What does a binder have to solve on this target, a Roadblock/LC7 domain protein from Rhodobacterales? The site mixes two kinds of chemistry. One helix presents charged and polar side chains in close company: E5, R6, D8, E9, R11 and H12. Beside them lie greasy or less polar surfaces: M1, V13, P15 and L102. A binder must answer the charges without giving up the packing. Everything said here about structure and binding is computed, not measured.

The target chain reads: MSLSERLDELRHVVPSCTLASFGDISTGLALRTSASDLYKQEYLDEVLRQASANFELSDLMSDDNDLVILAMPDEIRIFVRSLADNPDVVCCICDEASDVSLATRSARNILSDLAGAM

The binder is a nanobody, whose three CDR loops do most of the touching. Its residues are numbered straight along the chain shown, not by an antibody scheme. The starting design reads: QVQLQESGGGLVQAGGSLRLSCAASGSTSSIFVMGWYRQAPGKEREQVAGIGRSGIIYYADSVKGRFTISRDNDTVYLQMNSLKPEDTAVYYCAAVAKDYSSPIGEKTYWGQGTQVTVSS

Here is the predicted structure of the unmutated complex.
Amino acid sequence: MSLSERLDELRHVVPSCTLASFGDISTGLALRTSASDLYKQEYLDEVLRQASANFELSDLMSDDNDLVILAMPDEIRIFVRSLADNPDVVCCICDEASDVSLATRSARNILSDLAGAM
Amino acid sequence: QVQLQESGGGLVQAGGSLRLSCAASGSTSSIFVMGWYRQAPGKEREQVAGIGRSGIIYYADSVKGRFTISRDNDTVYLQMNSLKPEDTAVYYCAAVAKDYSSPIGEKTYWGQGTQVTVSS
């Protein structure tokens, strides 16, 4: 399955997930995005900046965490970074009714499969 | 075009079991997710279970451990065990398919629904 198909599948199987994006945390670029509606590039840029900032803070605190979850007023943002030596990140945007554990496991599986294919 | 044919609904006593089936036909190679939703009177439609081609599976908390979703090619099943009166609803099969004529590149198809009634 392609990366685009894996992101589409994640977005539909994870309840109340409206956007799933794969990107490069070091450049802040979204490389593939699955969304249930049209979105502005500025929104994705903000999401990726937020992921980068939170993982940078985690690294400064010597936390090897691959996961950041942010409860925003209107959405939950789930950021999962690769544990391999690469800058890969998956960002999932869901509402409060979502299954955060499933989103996280699926994102980890996507990242692991990409690292193994290399 | 995709058509969905549901079967297996009915009346069952609490603690009983039912197995729902949904056969997809038409342009089924474009389907990447199938699942089951339910709607009880006066409530919003909720996702009960979903399954992707990669094997990713979702269950609602209210059915975990009692319901099992599975897929065999273009047919999706929902095995419902230990049924409760709260499970009474119309159950809908859904399939999400690629559709490049859509702005977001996909379309959701719905079955007609099958009634499940669990008597106490």

What happens if the aromatic ring in CDR1 is cut back to a methyl group? The swap is F32→A, and F32 packs against the target's D8, E9 and H12. The design is predicted to bind more weakly, so the start remains the incumbent. A32 only grazes E9, and the likely reason is lost size: alanine is too small to cover what the ring covered.

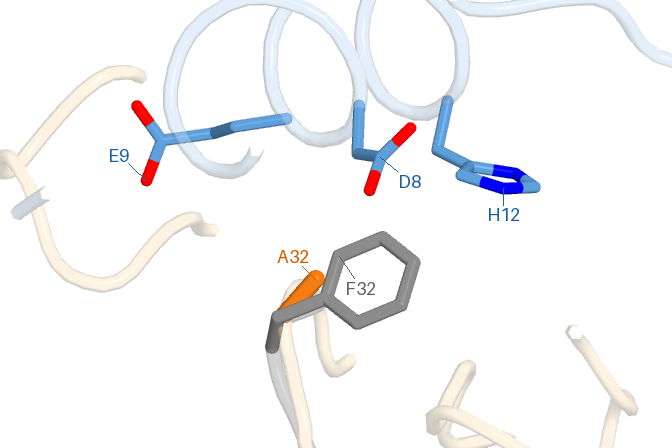
F32→A with the target's D8, E9 and H12; the old side chain is gray, the new one orange and the target's residues blue. These views use one predicted model apiece and draw its polar contacts as dashes; the discussion ignores those that don't recur across predictions.

Does the positive charge in CDR3 matter? K98→S removes a lysine that forms a salt bridge with the target's D8. This design is a poorer predicted binder, and the incumbent stays. S98 makes no lasting contact with the target; serine has no charge to offer D8, which probably accounts for the loss.

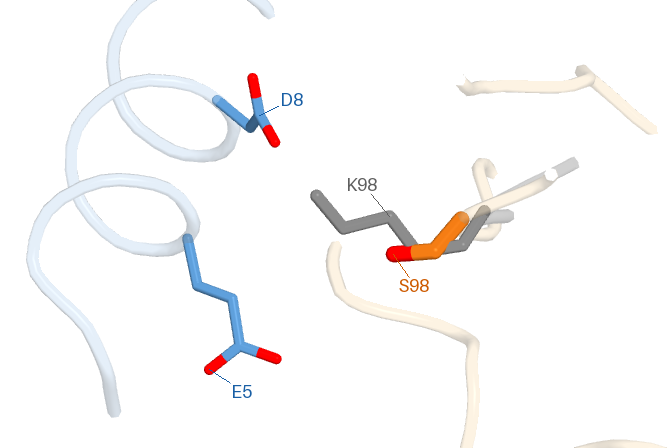
K98→S, with the target's E5 and D8.

Can a slightly larger polar residue replace a serine in CDR2? S54 hydrogen-bonds to the target's E9 twice over, through its backbone and through its side chain, and the swap is S54→N. It is predicted to be harmful, and the incumbent is kept. N54 retains the backbone bond and adds packing on M1, but its side chain no longer bonds to E9. That missing bond may be what costs the design.

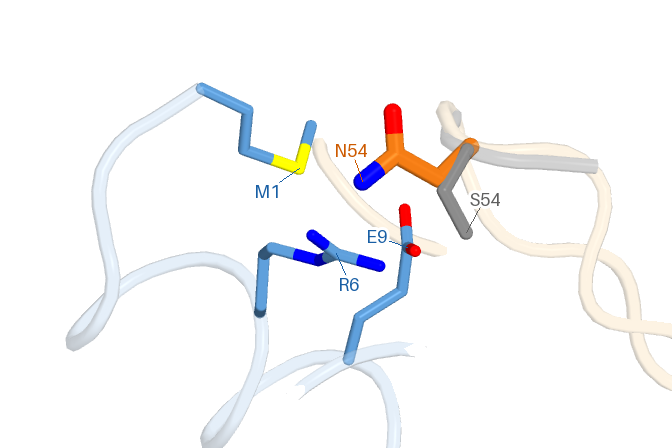
S54→N, with the target's M1, R6 and E9.

Next door, does an arginine need its charge? R53 packs on the target's M1, and its backbone hydrogen-bonds to E9. R53→M is predicted to be harmless, neither gaining nor losing noticeably, so it is not carried forward. M53 keeps both contacts. The arginine's charge has no partner on the target here, which fits with its being dispensable.

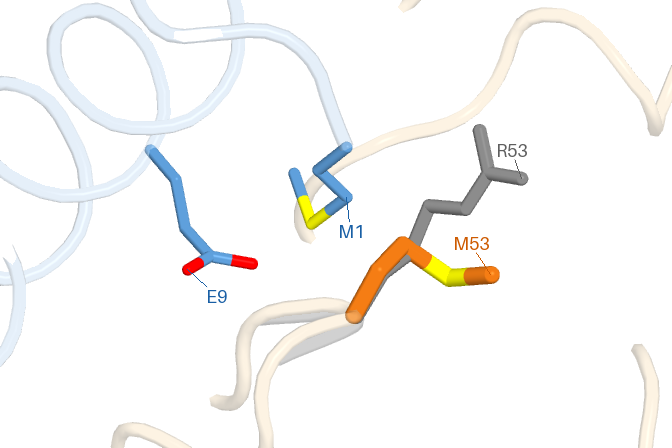
R53→M, with the target's M1 and E9.

What if a CDR3 glutamate becomes an aromatic? E106 makes a salt bridge with the target's R11 and both hydrogen-bonds to and packs on H12, though it also sits near the like-charged D8. E106→Y is expected to hurt badly, and the incumbent holds. Y106 still packs on H12, but the salt bridge and the hydrogen bond are gone. Elsewhere K98 gains packing on E5, while I104 loses its packing on S36. Tyrosine carries no negative charge to pair with R11, a plausible main cost.

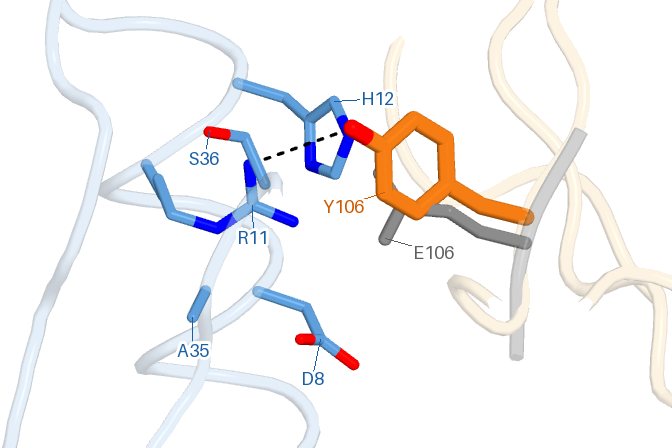
E106→Y, with the target's D8, R11, H12, A35 and S36.

Is there room for a long side chain where CDR2 has a glycine? G52 only brushes the target's E9 and V13, and the swap is G52→R. The design ranks far lower, leaving the incumbent in place. The model no longer settles on a trustworthy placement, so no new contacts can be read from it. Arginine's bulk, where glycine had no side chain at all, is the natural suspect.

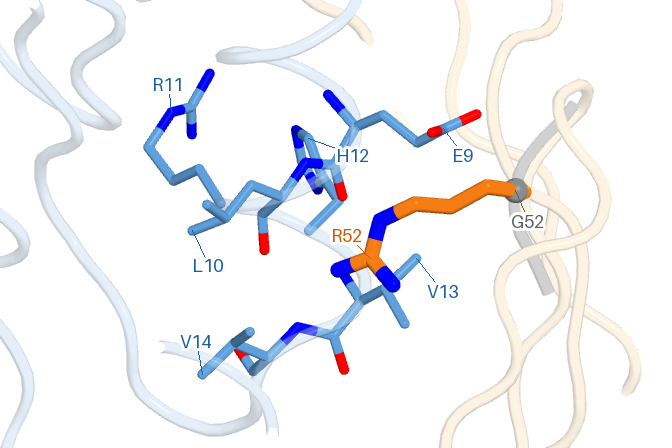
G52→R laid onto the earlier design's pose, with the target's E9, L10, R11, H12, V13 and V14.

Back at position 53, what does a branched greasy side chain do? R53→L again replaces the arginine that packs on the target's M1 and bonds to E9 through its backbone. This one is predicted to bind more tightly, and it becomes the incumbent. L53 shows the same two contacts as R53 did, and as M53 did. Leucine suits a greasy neighbor such as M1, but the contacts alone do not explain why it does better than methionine.

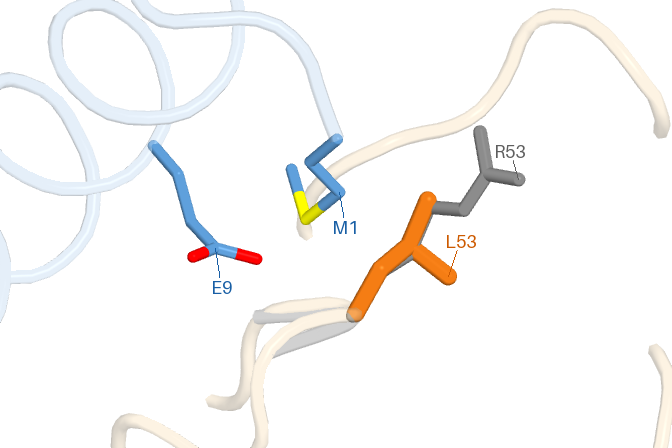
R53→L, with the target's M1 and E9.

With L53 now in place, can a CDR3 valine become more polar at nearly the same size? V96 packs on the target's H12, and the swap is V96→T. It ranks lower than the incumbent, which is unchanged. T96 still packs on H12, so no contact is visibly lost; the added polarity may make that packing less favorable.

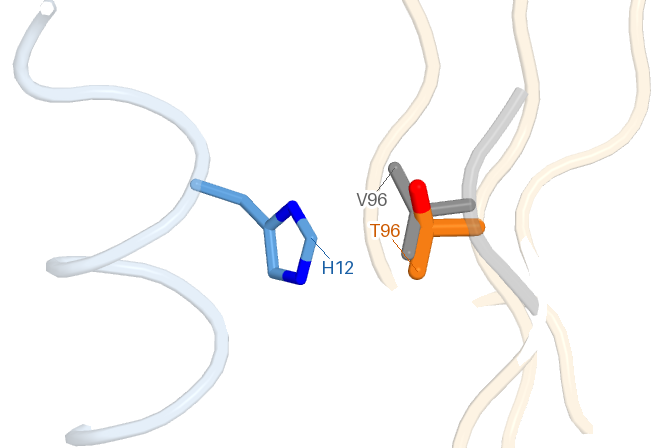
V96→T, with the target's H12.

Does trimming a CDR2 isoleucine by one carbon register at all? I51 merely skims the target's V13, and the swap is I51→V. The design ranks level with the incumbent, which is retained. V51 skims V13 just as lightly. A small change in size at the edge of the interface would be expected to matter little.

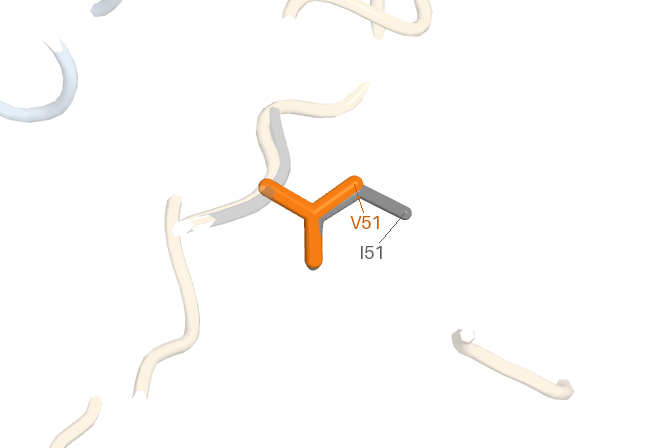
I51→V, where no target residue is close enough to be drawn.

Would a longer polar side chain serve better at position 96? V96→Q again replaces the valine that packs on the target's H12. The swap is expected to hurt, and the incumbent stands. Q96 keeps the packing on H12 and gains no hydrogen bond there. As with threonine, polarity in place of a greasy surface is the likeliest cost.

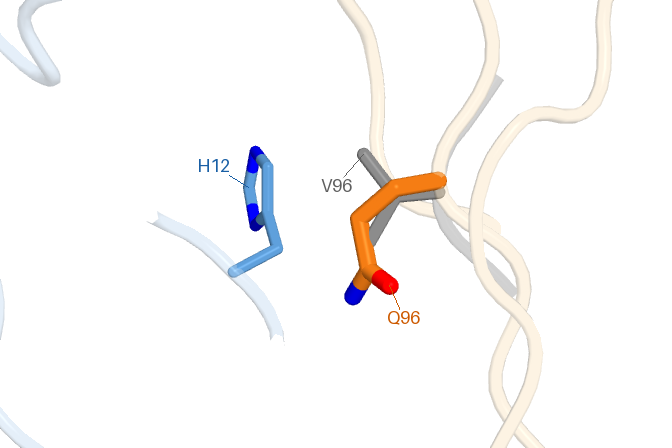
V96→Q, with the target's H12.

Can an aliphatic side chain stand in for a CDR2 tyrosine? Y58 packs on four target residues, V13, P15, D99 and L102, and the swap is Y58→I. It is predicted to bind much more weakly, so the incumbent remains. I58 still reaches all four, so the list of contacts does not show the damage. What isoleucine lacks is the broad aromatic ring, which probably fills this patch better.

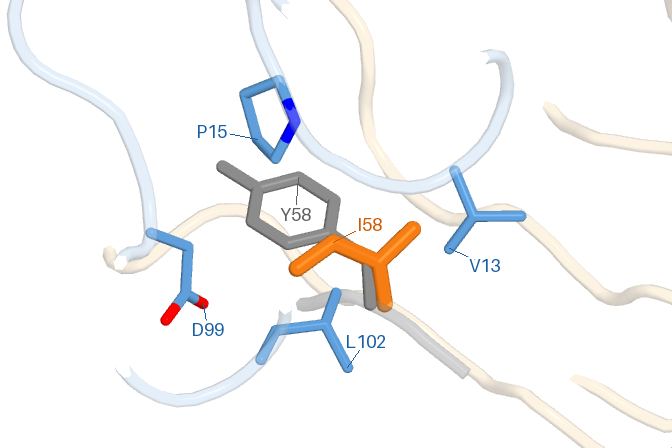
Y58→I, with the target's V13, P15, D99 and L102.

What does a large aromatic do in CDR1, at position 33? V33 packs on the target's E9, H12 and V13, and the swap is V33→Y. The design is a better predicted binder and takes over as the incumbent, now carrying Y33 along with L53. Y33 packs on H12 and V13 but gives up E9. Meanwhile the binder's framework residue Q47 gains side-chain hydrogen bonds to the backbone of H12 and V13. Those new bonds, together with the larger ring, may explain the gain.

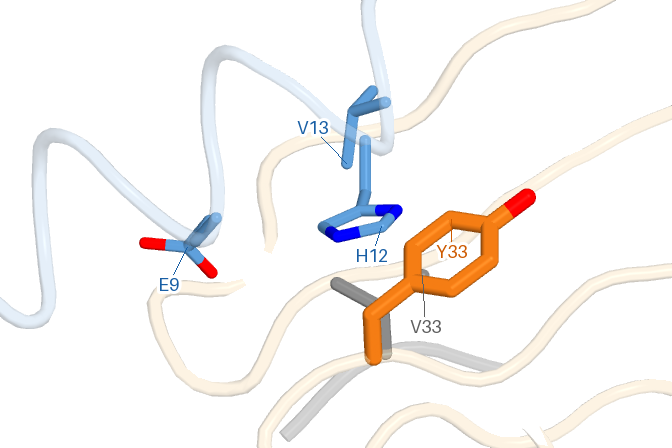
V33→Y, with the target's E9, H12 and V13.

If arginine is a poor fit at position 52, is a greasy, uncharged residue any easier to house? G52→L replaces the glycine that only brushes the target's E9 and V13. This swap is predicted to be very harmful, and the incumbent is untouched. L52 does pack on E9 and V13, but its neighbors pay: F32 loses E9, Y33 loses V13, and Q47 loses its bond to V13. Added bulk seems to disturb more than it contributes.

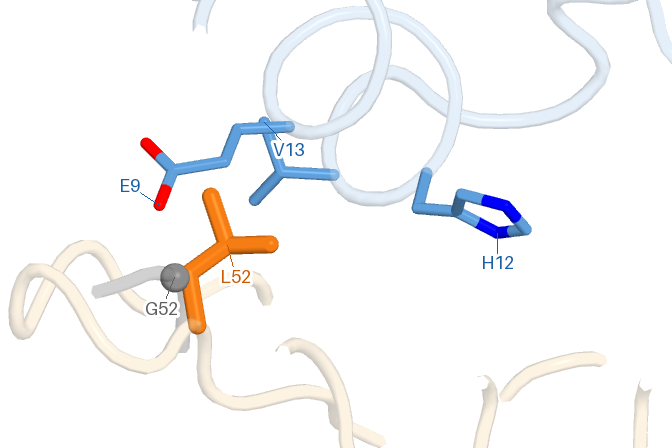
G52→L, with the target's E9, H12 and V13.

Could the nearby glycine at position 50 hold a side chain that makes its own hydrogen bonds? G50 just touches the target's V13, and the swap is G50→H. The design ranks far below the incumbent, which carries on. H50 packs on V13 and bonds to the backbone of H12 and V13, yet Q47 loses its bonds to those same two residues. The new bonds replace old ones rather than adding to them, and the extra bulk may carry a further cost.

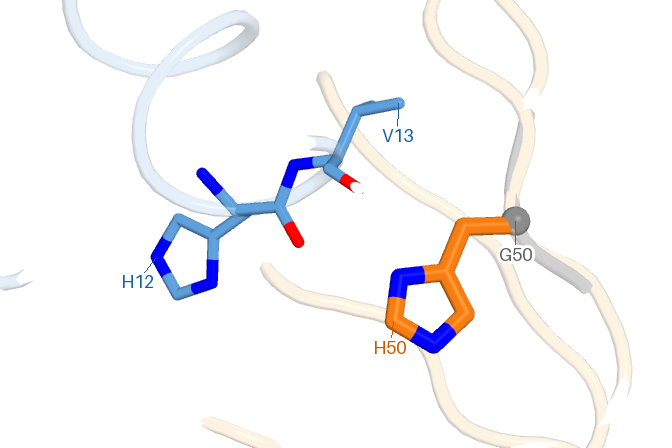
G50→H, with the target's H12 and V13.

Does position 33 need tyrosine, or will another ring do? Y33 packs on the target's H12 and V13, and the swap is Y33→H. It is a much poorer predicted binder, and the incumbent keeps its tyrosine. H33 packs on the same two residues, and the binder's K64 gains a salt bridge with D99, but both Q47 bonds disappear. Histidine's smaller, more polar ring appears to be a poor substitute.

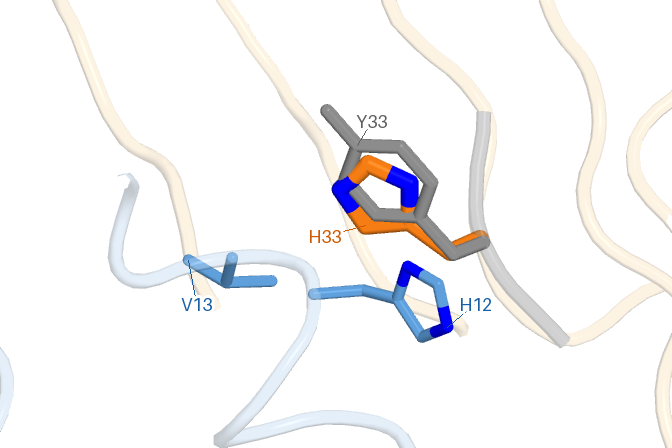
Y33→H, with the target's H12 and V13.

Can a lysine at position 54 profit from the acids nearby? S54 bonds to the target's E9 through both backbone and side chain, and the swap is S54→K. The design is predicted to bind more weakly, so the incumbent is not replaced. K54 gains a salt bridge with D113 and packs on M1 and R6, while keeping the backbone bond to E9. Against that, it loses the side-chain bond to E9, sits near the like-charged R6, and I56 no longer packs on L102. The new salt bridge evidently does not cover these costs.

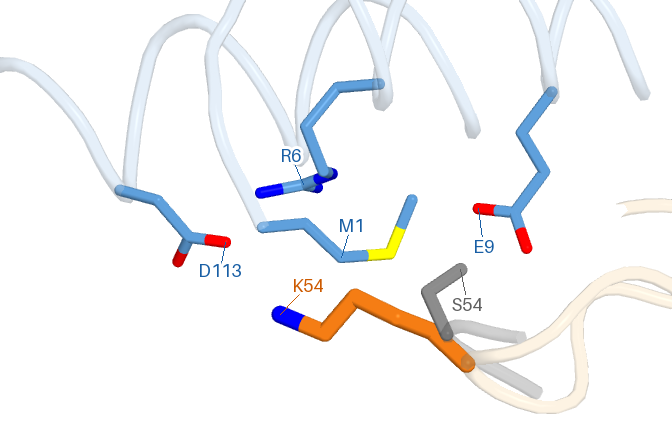
S54→K, with the target's M1, R6, E9 and D113.

Which design stands at the end? It is the start with two swaps, R53→L and V33→Y, and it is predicted to bind more tightly than the start. Its sequence reads: QVQLQESGGGLVQAGGSLRLSCAASGSTSSIFYMGWYRQAPGKEREQVAGIGLSGIIYYADSVKGRFTISRDNDTVYLQMNSLKPEDTAVYYCAAVAKDYSSPIGEKTYWGQGTQVTVSS

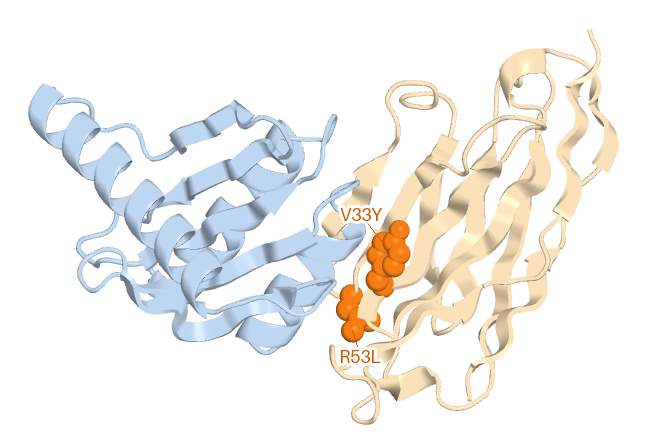
The whole final complex, with the target pale blue, the binder pale orange, and the side chains that differ from the start as orange spheres.

So what does this target want from a binder? The predictions favor aromatic rings at three places: F32 over D8, E9 and H12; Y33 over H12 and V13; and Y58 over the patch formed by V13, P15, D99 and L102. They favor charges that match the helix, with K98 facing D8 and E106 facing R11 and H12. They favor a small serine at 54, whose side chain can bond to E9, and a greasy valine at 96 against H12. At 53, beside M1, leucine is preferred, methionine is no better than arginine, and the reason stays open. Position 51 tolerates a small trim.

What should be avoided is bulk at glycines 50 and 52, polar replacements at 96, and the loss of either CDR3 charge. A new contact is also no guarantee of a gain: L52, H50 and K54 all make some, and all are predicted to do worse. Q47, I56 and I104 also touch the target in the final model, but none was itself varied, so their importance remains untested.